# Fitting a minibinder to pyroglutamyl-peptidase 1

How do you grip a protein surface where greasy side chains sit among charged and polar ones? Covering the greasy groups releases water, but burying a charge costs energy unless it finds a partner. That is the problem posed by our site on pyroglutamyl-peptidase 1 from Oppiidae mites.

Here is the target: MGDCGEDLPTIVVTGFGLFRNYKSNPSWDCVQRLRLKGVNLIVEEIPVAYDEVDKRVALIWSRYKPFLVIHCGVSCLAKCITLETRALRHHTLYDKPDIYGRLPDGTQTAATNQLNCYQSLEPNDSFDCIESGINLKEVCDRVNQHFHNGFIPMPAVLSSNAGRYLCEYIFCSSLMENKQRTAFIHVPEVGDNCFLEDIAISLEFTIQTIVNEVLDSNKQSSNDM

And here is our starting binder, 63 residues long: MTKEQKKKLIRAARLYRGLRDGGENPEIYQLAKDGFLSMARKYMPDNPPSFEEAEKLVKEALK

In silico complex, binder last:
Amino acid sequence: MGDCGEDLPTIVVTGFGLFRNYKSNPSWDCVQRLRLKGVNLIVEEIPVAYDEVDKRVALIWSRYKPFLVIHCGVSCLAKCITLETRALRHHTLYDKPDIYGRLPDGTQTAATNQLNCYQSLEPNDSFDCIESGINLKEVCDRVNQHFHNGFIPMPAVLSSNAGRYLCEYIFCSSLMENKQRTAFIHVPEVGDNCFLEDIAISLEFTIQTIVNEVLDSNKQSSNDM
Amino acid sequence: MTKEQKKKLIRAARLYRGLRDGGENPEIYQLAKDGFLSMARKYMPDNPPSFEEAEKLVKEALK
């Protein structure tokens, strides 16, 4: 832990591939551009398919044994960098089919083509959720401090409703592996009020801030003993 | 003020309006307003504008 070894912590960051009628996905576009300091960074593009998420998450955790996993996705509801705090564990409430028309239980929907943006259902406080153990409030505060000082072009907010689609599904899958080392970030769509470069700059700073927060928190846990 | 600086101010003003008009938490869109003003003061240090003055200057430059 505090050894004099030269090994850097392995961080895996993912973005999603194409779905609906998108010609590009800003989550993957920004993730593949990441430059992080003090870490061994691995980036992966994840297909928008429940079976592929299951396979990829299992491989990510078993093969890379990462110190931290951060999943990124696009949301039509996000207006800035959005840090998701929890994911729903009840897969029967995931009712949006993937790019192959399948639900998480493998059920094939015969009549649906998911080519359009689909709005999240409102959260229910009685739902069984798993929460990230990362101090996302502190991350959000540090990001917004830099935004306020003009160093990055976009602020961050916290959210407790990740939308019950592939984004929430992958978040849940990795939280079940290690909730103390898993985060999810939604980014907005590119549009008239939101440019890819602004997303990329702000996402990179946010991810670096998560890395630093988790490393600092790990040191504090060791010292409390 | 350079052409690039004007573009950045326009983008910051649009972010603020998008957050405000989209019903975001007042603390967040107030942060966006303050970020815009910080940038405007940086680019116009001799006579820093108010938000309204800077937005007007940007609109006039885009005619």
């Amino acid at each position: 832990m505090g050894d004099c070894g030269e090994d850097l912590p392995t961080i895996v960051v993912t973005g999603f591939g194409l779905f609906r009628n998108y010609k590009s996905n800003p989550s993957w576009d920004c993730v593949q551009r990441l430059r992080l300091k003090g870490v061994n960074l691995i980036v992966e593009e994840i297909p928008v398919a429940y079976d592929e998420v299951d396979k990829r998450v299992a491989l990510i955790w078993s093969r890379y044994k990462p110190f931290l996993v951060i999943h990124c996705g696009v949301s039509c509801l996000a207006k800035c960098i959005t840090l998701e705090t929890r994911a729903l564990r009840h897969h029967t409430l995931y009712d949006k089919p993937d790019i192959y028309g399948r639900l998480p239980d493998g059920t094939q929907t015969a009549a649906t083509n998911q080519l359009n943006c689909y709005q999240s259902l409102e959260p229910n406080d009685s739902f069984d959720c798993i929460e990230s153990g990362i101090n996302l409030k502190e991350v959000c505060d540090r990001v917004n401090q830099h935004f306020h000082n003009g160093f990055i072009p976009m602020p961050a907010v916290l959210s407790s409703n990740a939308g019950r689609y592939l984004c929430e599904y992958i978040f849940c899958s990795s939280l079940m592996e290690n909730k103390q080392r898993t985060a999810f970030i939604h980014v907005p769509e590119v549009g008239d009020n939101c440019f890819l470069e602004d997303i990329a700059i702000s996402l990179e700073f946010t991810i670096q801030t998560i890395v630093n927060e988790v490393l600092d928190s790990n040191k504090q846990s060791s010292n409390d003993m | 003020m350079t052409k690039e600086q004007k573009k950045k101010l326009i983008r910051a003003a649009r972010l603020y309006r998008g957050l405000r008009d989209g019903g975001e938490n007042p603390e967040i869109y107030q942060l966006a307003k303050d970020g815009f003003l910080s940038m405007a003061r940086k680019y116009m240090p001799d006579n820093p504008p108010s938000f309204e003055e800077a937005e007007k200057l940007v609109k006039e430059a885009l005619k």

Every structure and binding effect we discuss is computed, not measured. Each round mutates the current lead, the best design so far, and mutations always refer to the binder.

## Round 1: L31K

Relative to the starting design, L31K is predicted to weaken the interaction. It puts a positive charge in place of a leucine in helix 2. Neither design settles into a reliable pose, so we have no contacts to explain the result.

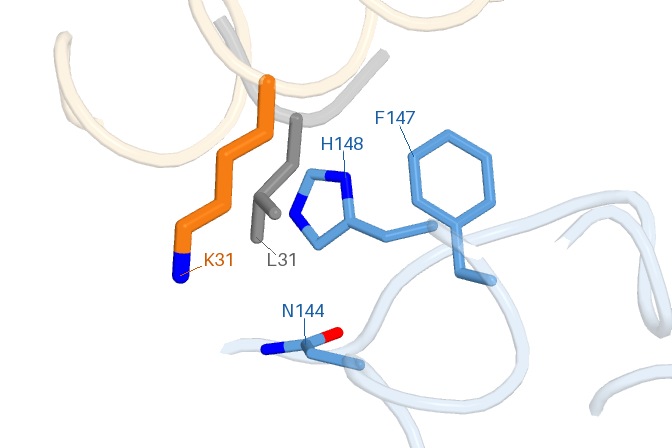
L31K beside target N144, F147 and H148, with the old side chain gray, the new one orange and target residues blue. Each close-up shows one of several predicted models, with close polar atoms joined by dashes; only those that persist from model to model count as bonds in the text.

## Round 2: G18R, L19E, E24N, I28K

The predicted outcome of G18R, L19E, E24N and I28K is a loss of binding. Both helices gain charged side chains, while loop position 24 loses its charge. The placement stays uncertain, and we cannot single out a cause.

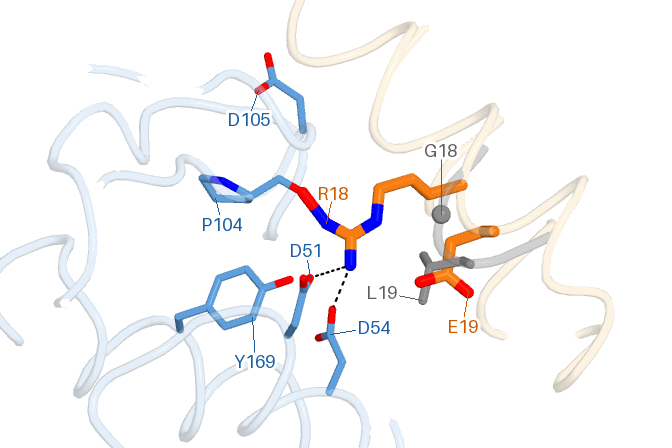
G18R and L19E with target D51, D54 and Y169, the old binder laid onto the new pose.

## Round 3: R11Y, L15F, E24R, L31Y

The R11Y, L15F, E24R, L31Y variant underperforms the current lead in modelled binding. Aromatic rings on both helices and a charge reversal in the loop still yield no dependable interface. We keep the starting design.

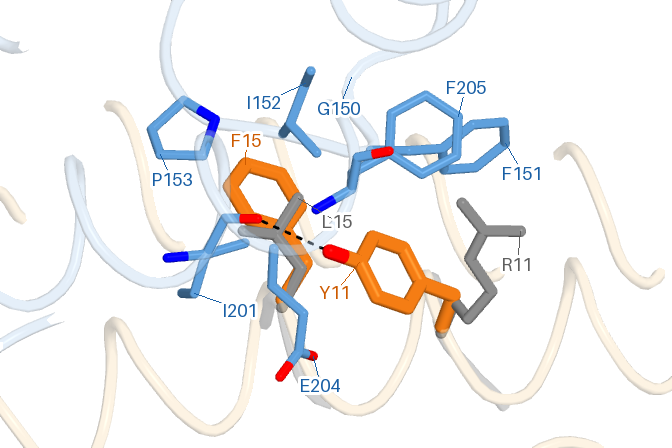
L15F and R11Y with target F151, I152 and F205, the old binder laid onto the new pose.

## Round 4: G35H

As a result of G35H, predicted affinity rises sharply, and we have a new lead. Glycine offers no side chain, whereas histidine, here in helix 2, packs against the target's F147. Its ring plausibly provides an anchor, and replacing flexible glycine may also steady the helix.

We can now read an interface. The binder's L15, L31 and A32 join H35 around target F147. Binder L19 rests on target K79 and C80, and binder R11 forms a salt bridge with target D198.

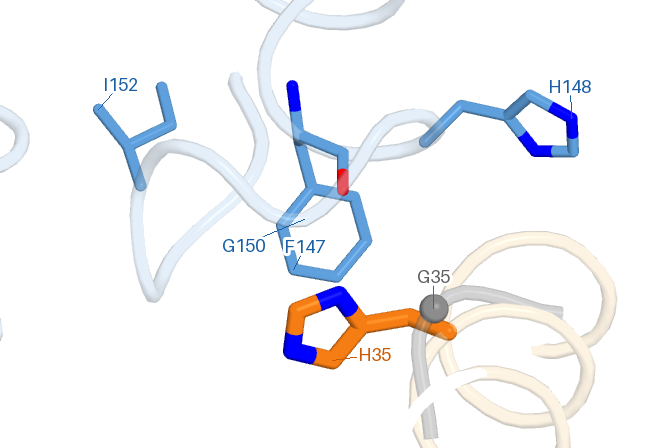
G35H with target F147, H148, G150 and I152.

## Round 5: R11H, L15A, H35R, M39L

Due to R11H, L15A, H35R and M39L, the modelled interaction is severely undermined, and the pose becomes uncertain. M39 had no stable contact, but R11 touched the target's F195 and D198, L15 its F147 and P155, and H35 its F147. Histidine is shorter than arginine and mostly neutral, so it is a poor substitute in a salt bridge. Shrinking L15 and replacing the H35 ring may add to the damage.

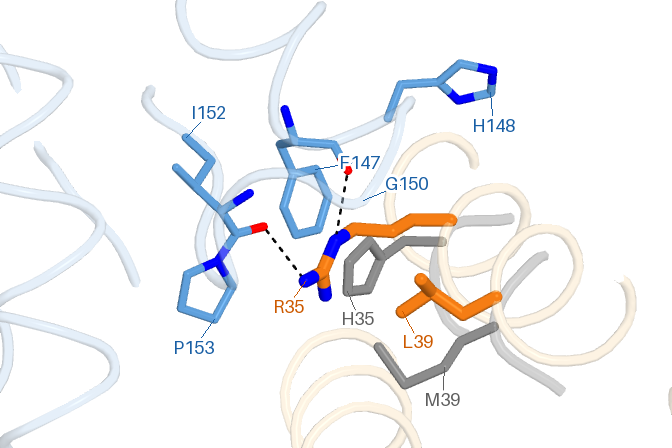
H35R and M39L with target F147, H148 and I152.

## Round 6: R11E, L15K, L19K, L31A

Relative to the current lead, R11E, L15K, L19K and L31A make the predicted interaction far weaker, with no trustworthy pose. In the lead's arrangement, the new glutamate would face the target's acidic D198, and lysines would replace leucines near its F147 and K79. Alanine also gives up L31's reach across target N144, F147 and H148. Any of these could matter.

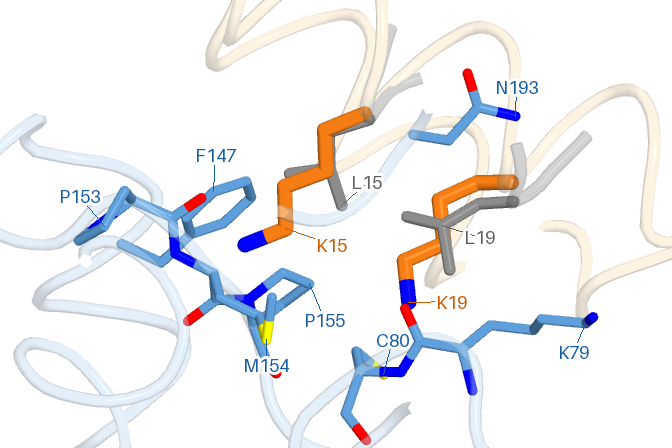
L15K and L19K with target K79, C80, F147 and P155, the variant laid onto the earlier pose.

## Round 7: I10L, L15Y, L19M, P49I

The outcome of I10L, L15Y, L19M and P49I is no real change in predicted binding, so the lead stays. Positions 10 and 49 make no lasting contact before or after. Y15 keeps the target's F147 and P155, adds M154, and hydrogen-bonds to the backbone of K79. M19 holds target K79 but lets go of C80.

Elsewhere, binder R11 trades target F195 for P153, and binder E27 and I28 pick up V157 and C80, respectively. Binder R14 loses its hydrogen bond to the target's D192 backbone, and L31 slips off F147. The gains and losses seem to cancel.

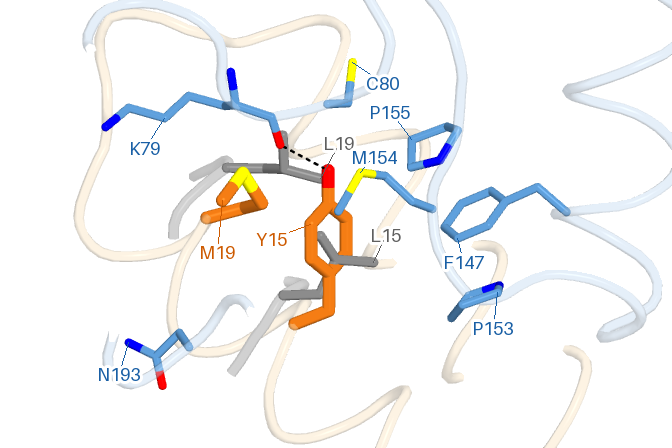
L15Y and L19M with target K79, C80, F147, M154 and P155.

## Round 8: L19I, E24K, L31E

The L19I, E24K, L31E variant falls far short of the current lead in computed binding, and its pose is unreliable. L31E is a natural suspect, since a carboxylate would be costly to bury against target F147. But we also alter the shape touching target K79 and C80, and reverse the charge beside target V157.

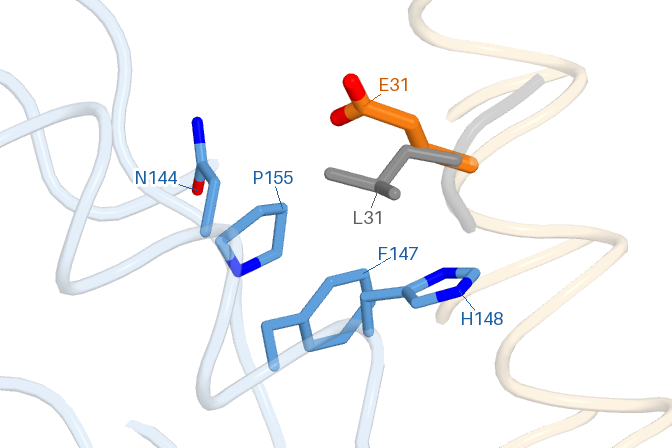
L31E with target N144, F147 and H148, the variant laid onto the earlier pose.

## Round 9: D34Q

With D34Q, predicted affinity is neither gained nor lost, and the lead is unchanged. This helix 2 position neighbours H35, yet neither aspartate nor glutamine holds a contact with the target. Its charge apparently matters little.

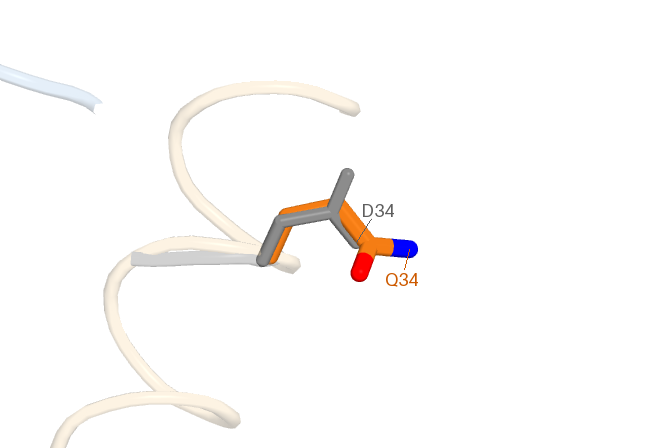
D34Q, with no target residue close enough to draw.

## Round 10: R14E, L19V, I28W, L31Q

Due to R14E, L19V, I28W and L31Q, the predicted interaction is badly undermined, leaving no clear pose. R14 lay against target N193 and F195 and hydrogen-bonded to the D192 backbone, a bond glutamate is ill suited to keep. Valine shortens position 19, tryptophan may crowd target V157, and glutamine makes position 31 polar. We cannot separate their effects.

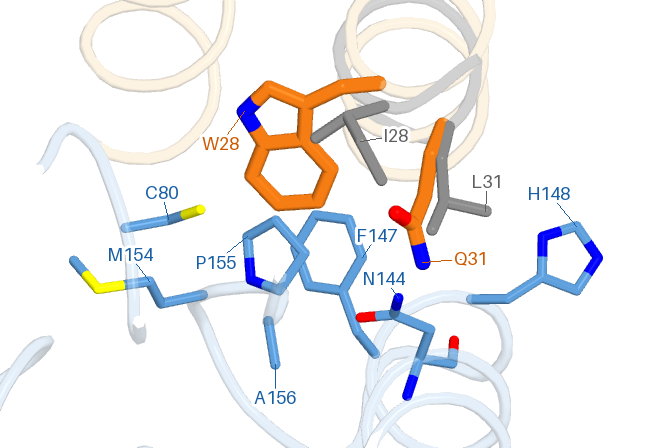
I28W and L31Q with target N144, F147 and P155, the variant laid onto the earlier pose.

## Round 11: L19E, I28T, A32K, H35N

Relative to the current lead, L19E, I28T, A32K and H35N make the modelled interaction much weaker, and the placement becomes doubtful. The original residues all packed against the target: L19 on K79 and C80, I28 on V157, and A32 and H35 on F147. Polar or charged replacements probably cover those surfaces less well.

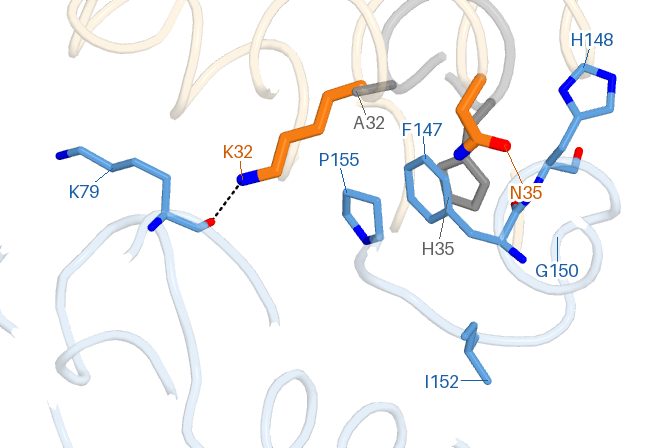
H35N and A32K with target F147, H148 and I152.

## Round 12: R14T, I28L, L31I, H35K

The predicted outcome of R14T, I28L, L31I and H35K is a large loss of binding, with no dependable pose. The swaps at 28 and 31 look mild, though they change the branching against target V157 and F147. Threonine lacks arginine's reach toward target D192, and lysine has no ring to offer F147. The blame could lie with any of them.

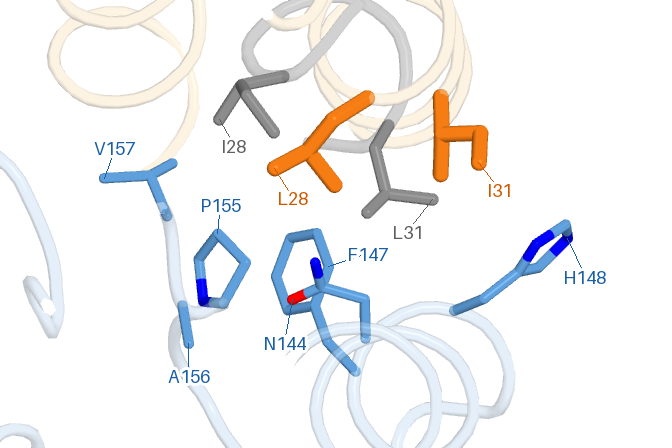
I28L and L31I with target N144, F147, H148 and V157.

## Round 13: K7E, N25P, S38N

The K7E, N25P, S38N variant outperforms the current lead in predicted binding and takes its place. None of the old residues had a stable target contact, and of the new ones only N38 grazes the target, at H148. Binder R14 even loses its bond to the target's D192 backbone. Proline might stiffen the loop, but the contacts do not explain this gain.

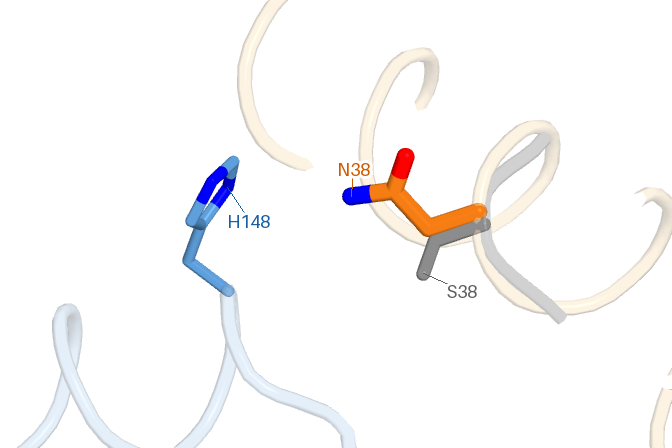
S38N with target H148.

## Round 14: K3E, A13L, E24M, M39L

As a result of K3E, A13L, E24M and M39L, predicted affinity increases, and all four are carried forward. In the loop, E24 only brushed target K79 and V157, while M24 packs against both. Methionine plausibly suits valine and the hydrocarbon stem of lysine.

Positions 3, 13 and 39 still have no persistent target contact, and binder L15 loses target P155. E24M is the likeliest contributor, but it is not tested alone.

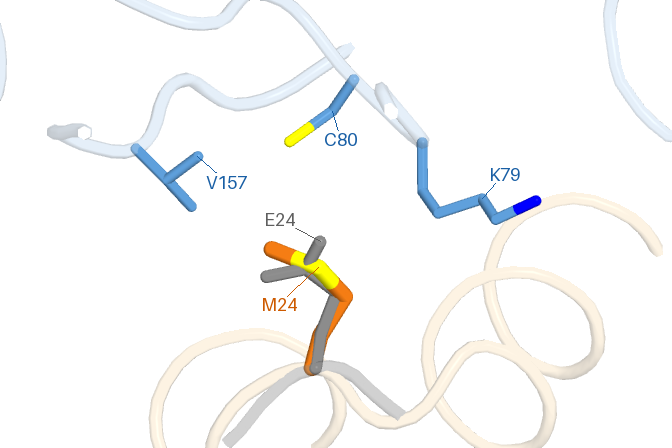
E24M with target K79, C80 and V157.

## Round 15: G18L, A32F, H35F

Due to G18L, A32F and H35F, the computed interaction is heavily undermined, and the pose is no longer reliable. In the lead, G18 just grazes target N193, A32 sits against target F147, and H35 both packs on F147 and hydrogen-bonds to its backbone. Phenylalanine keeps a ring at 35 but cannot make that bond. The added bulk at 18 and 32 may also prevent a close approach.

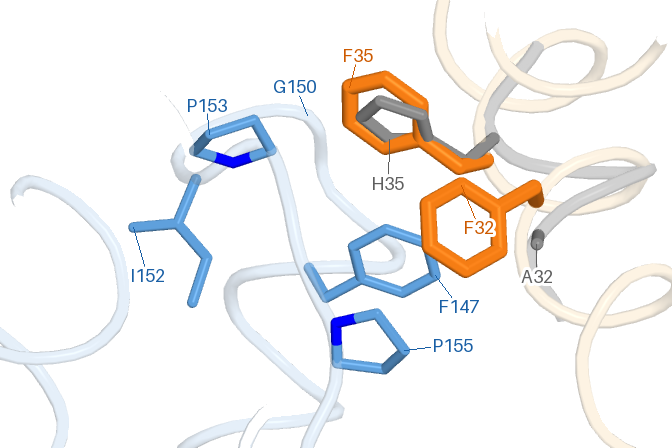
H35F and A32F with target F147, I152 and P155.

## What this target wants

Our best design comes from round 14 and carries K3E, K7E, A13L, E24M, N25P, G35H, S38N and M39L. It is predicted to bind far better than the start, with a confidently modelled interface.

Its sequence is: MTEEQKEKLIRALRLYRGLRDGGMPPEIYQLAKDHFLNLARKYMPDNPPSFEEAEKLVKEALK

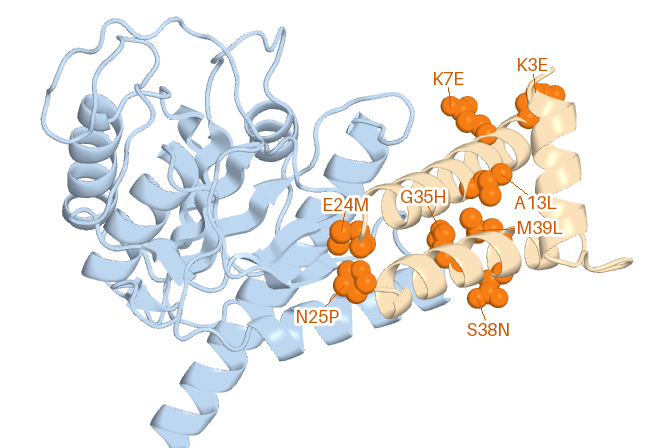
The final complex, with the target pale blue, the binder pale orange and side chains that differ from the start as orange spheres.

The predictions favor surrounding the target's F147 with binder L15, L31, a small A32 and H35, whose ring both packs and hydrogen-bonds. Histidine at 35 is the only gain traced to a single mutation. Beside this cluster, they favor nonpolar side chains: L19 on target K79 and C80, M24 on K79 and V157, and I28 on V157. In helix 1, they favor keeping arginine at 11, against target F195 and D198, and at 14, against N193.

There is some latitude, since glutamine at 34 is tolerated, as are tyrosine at 15 and methionine at 19 in combination. The predictions argue against replacing H35, putting charges into the nonpolar core, making 11 or 14 acidic, or adding bulk at 18 and 32. Those cautions rest mostly on grouped mutations, so we should hold each one loosely.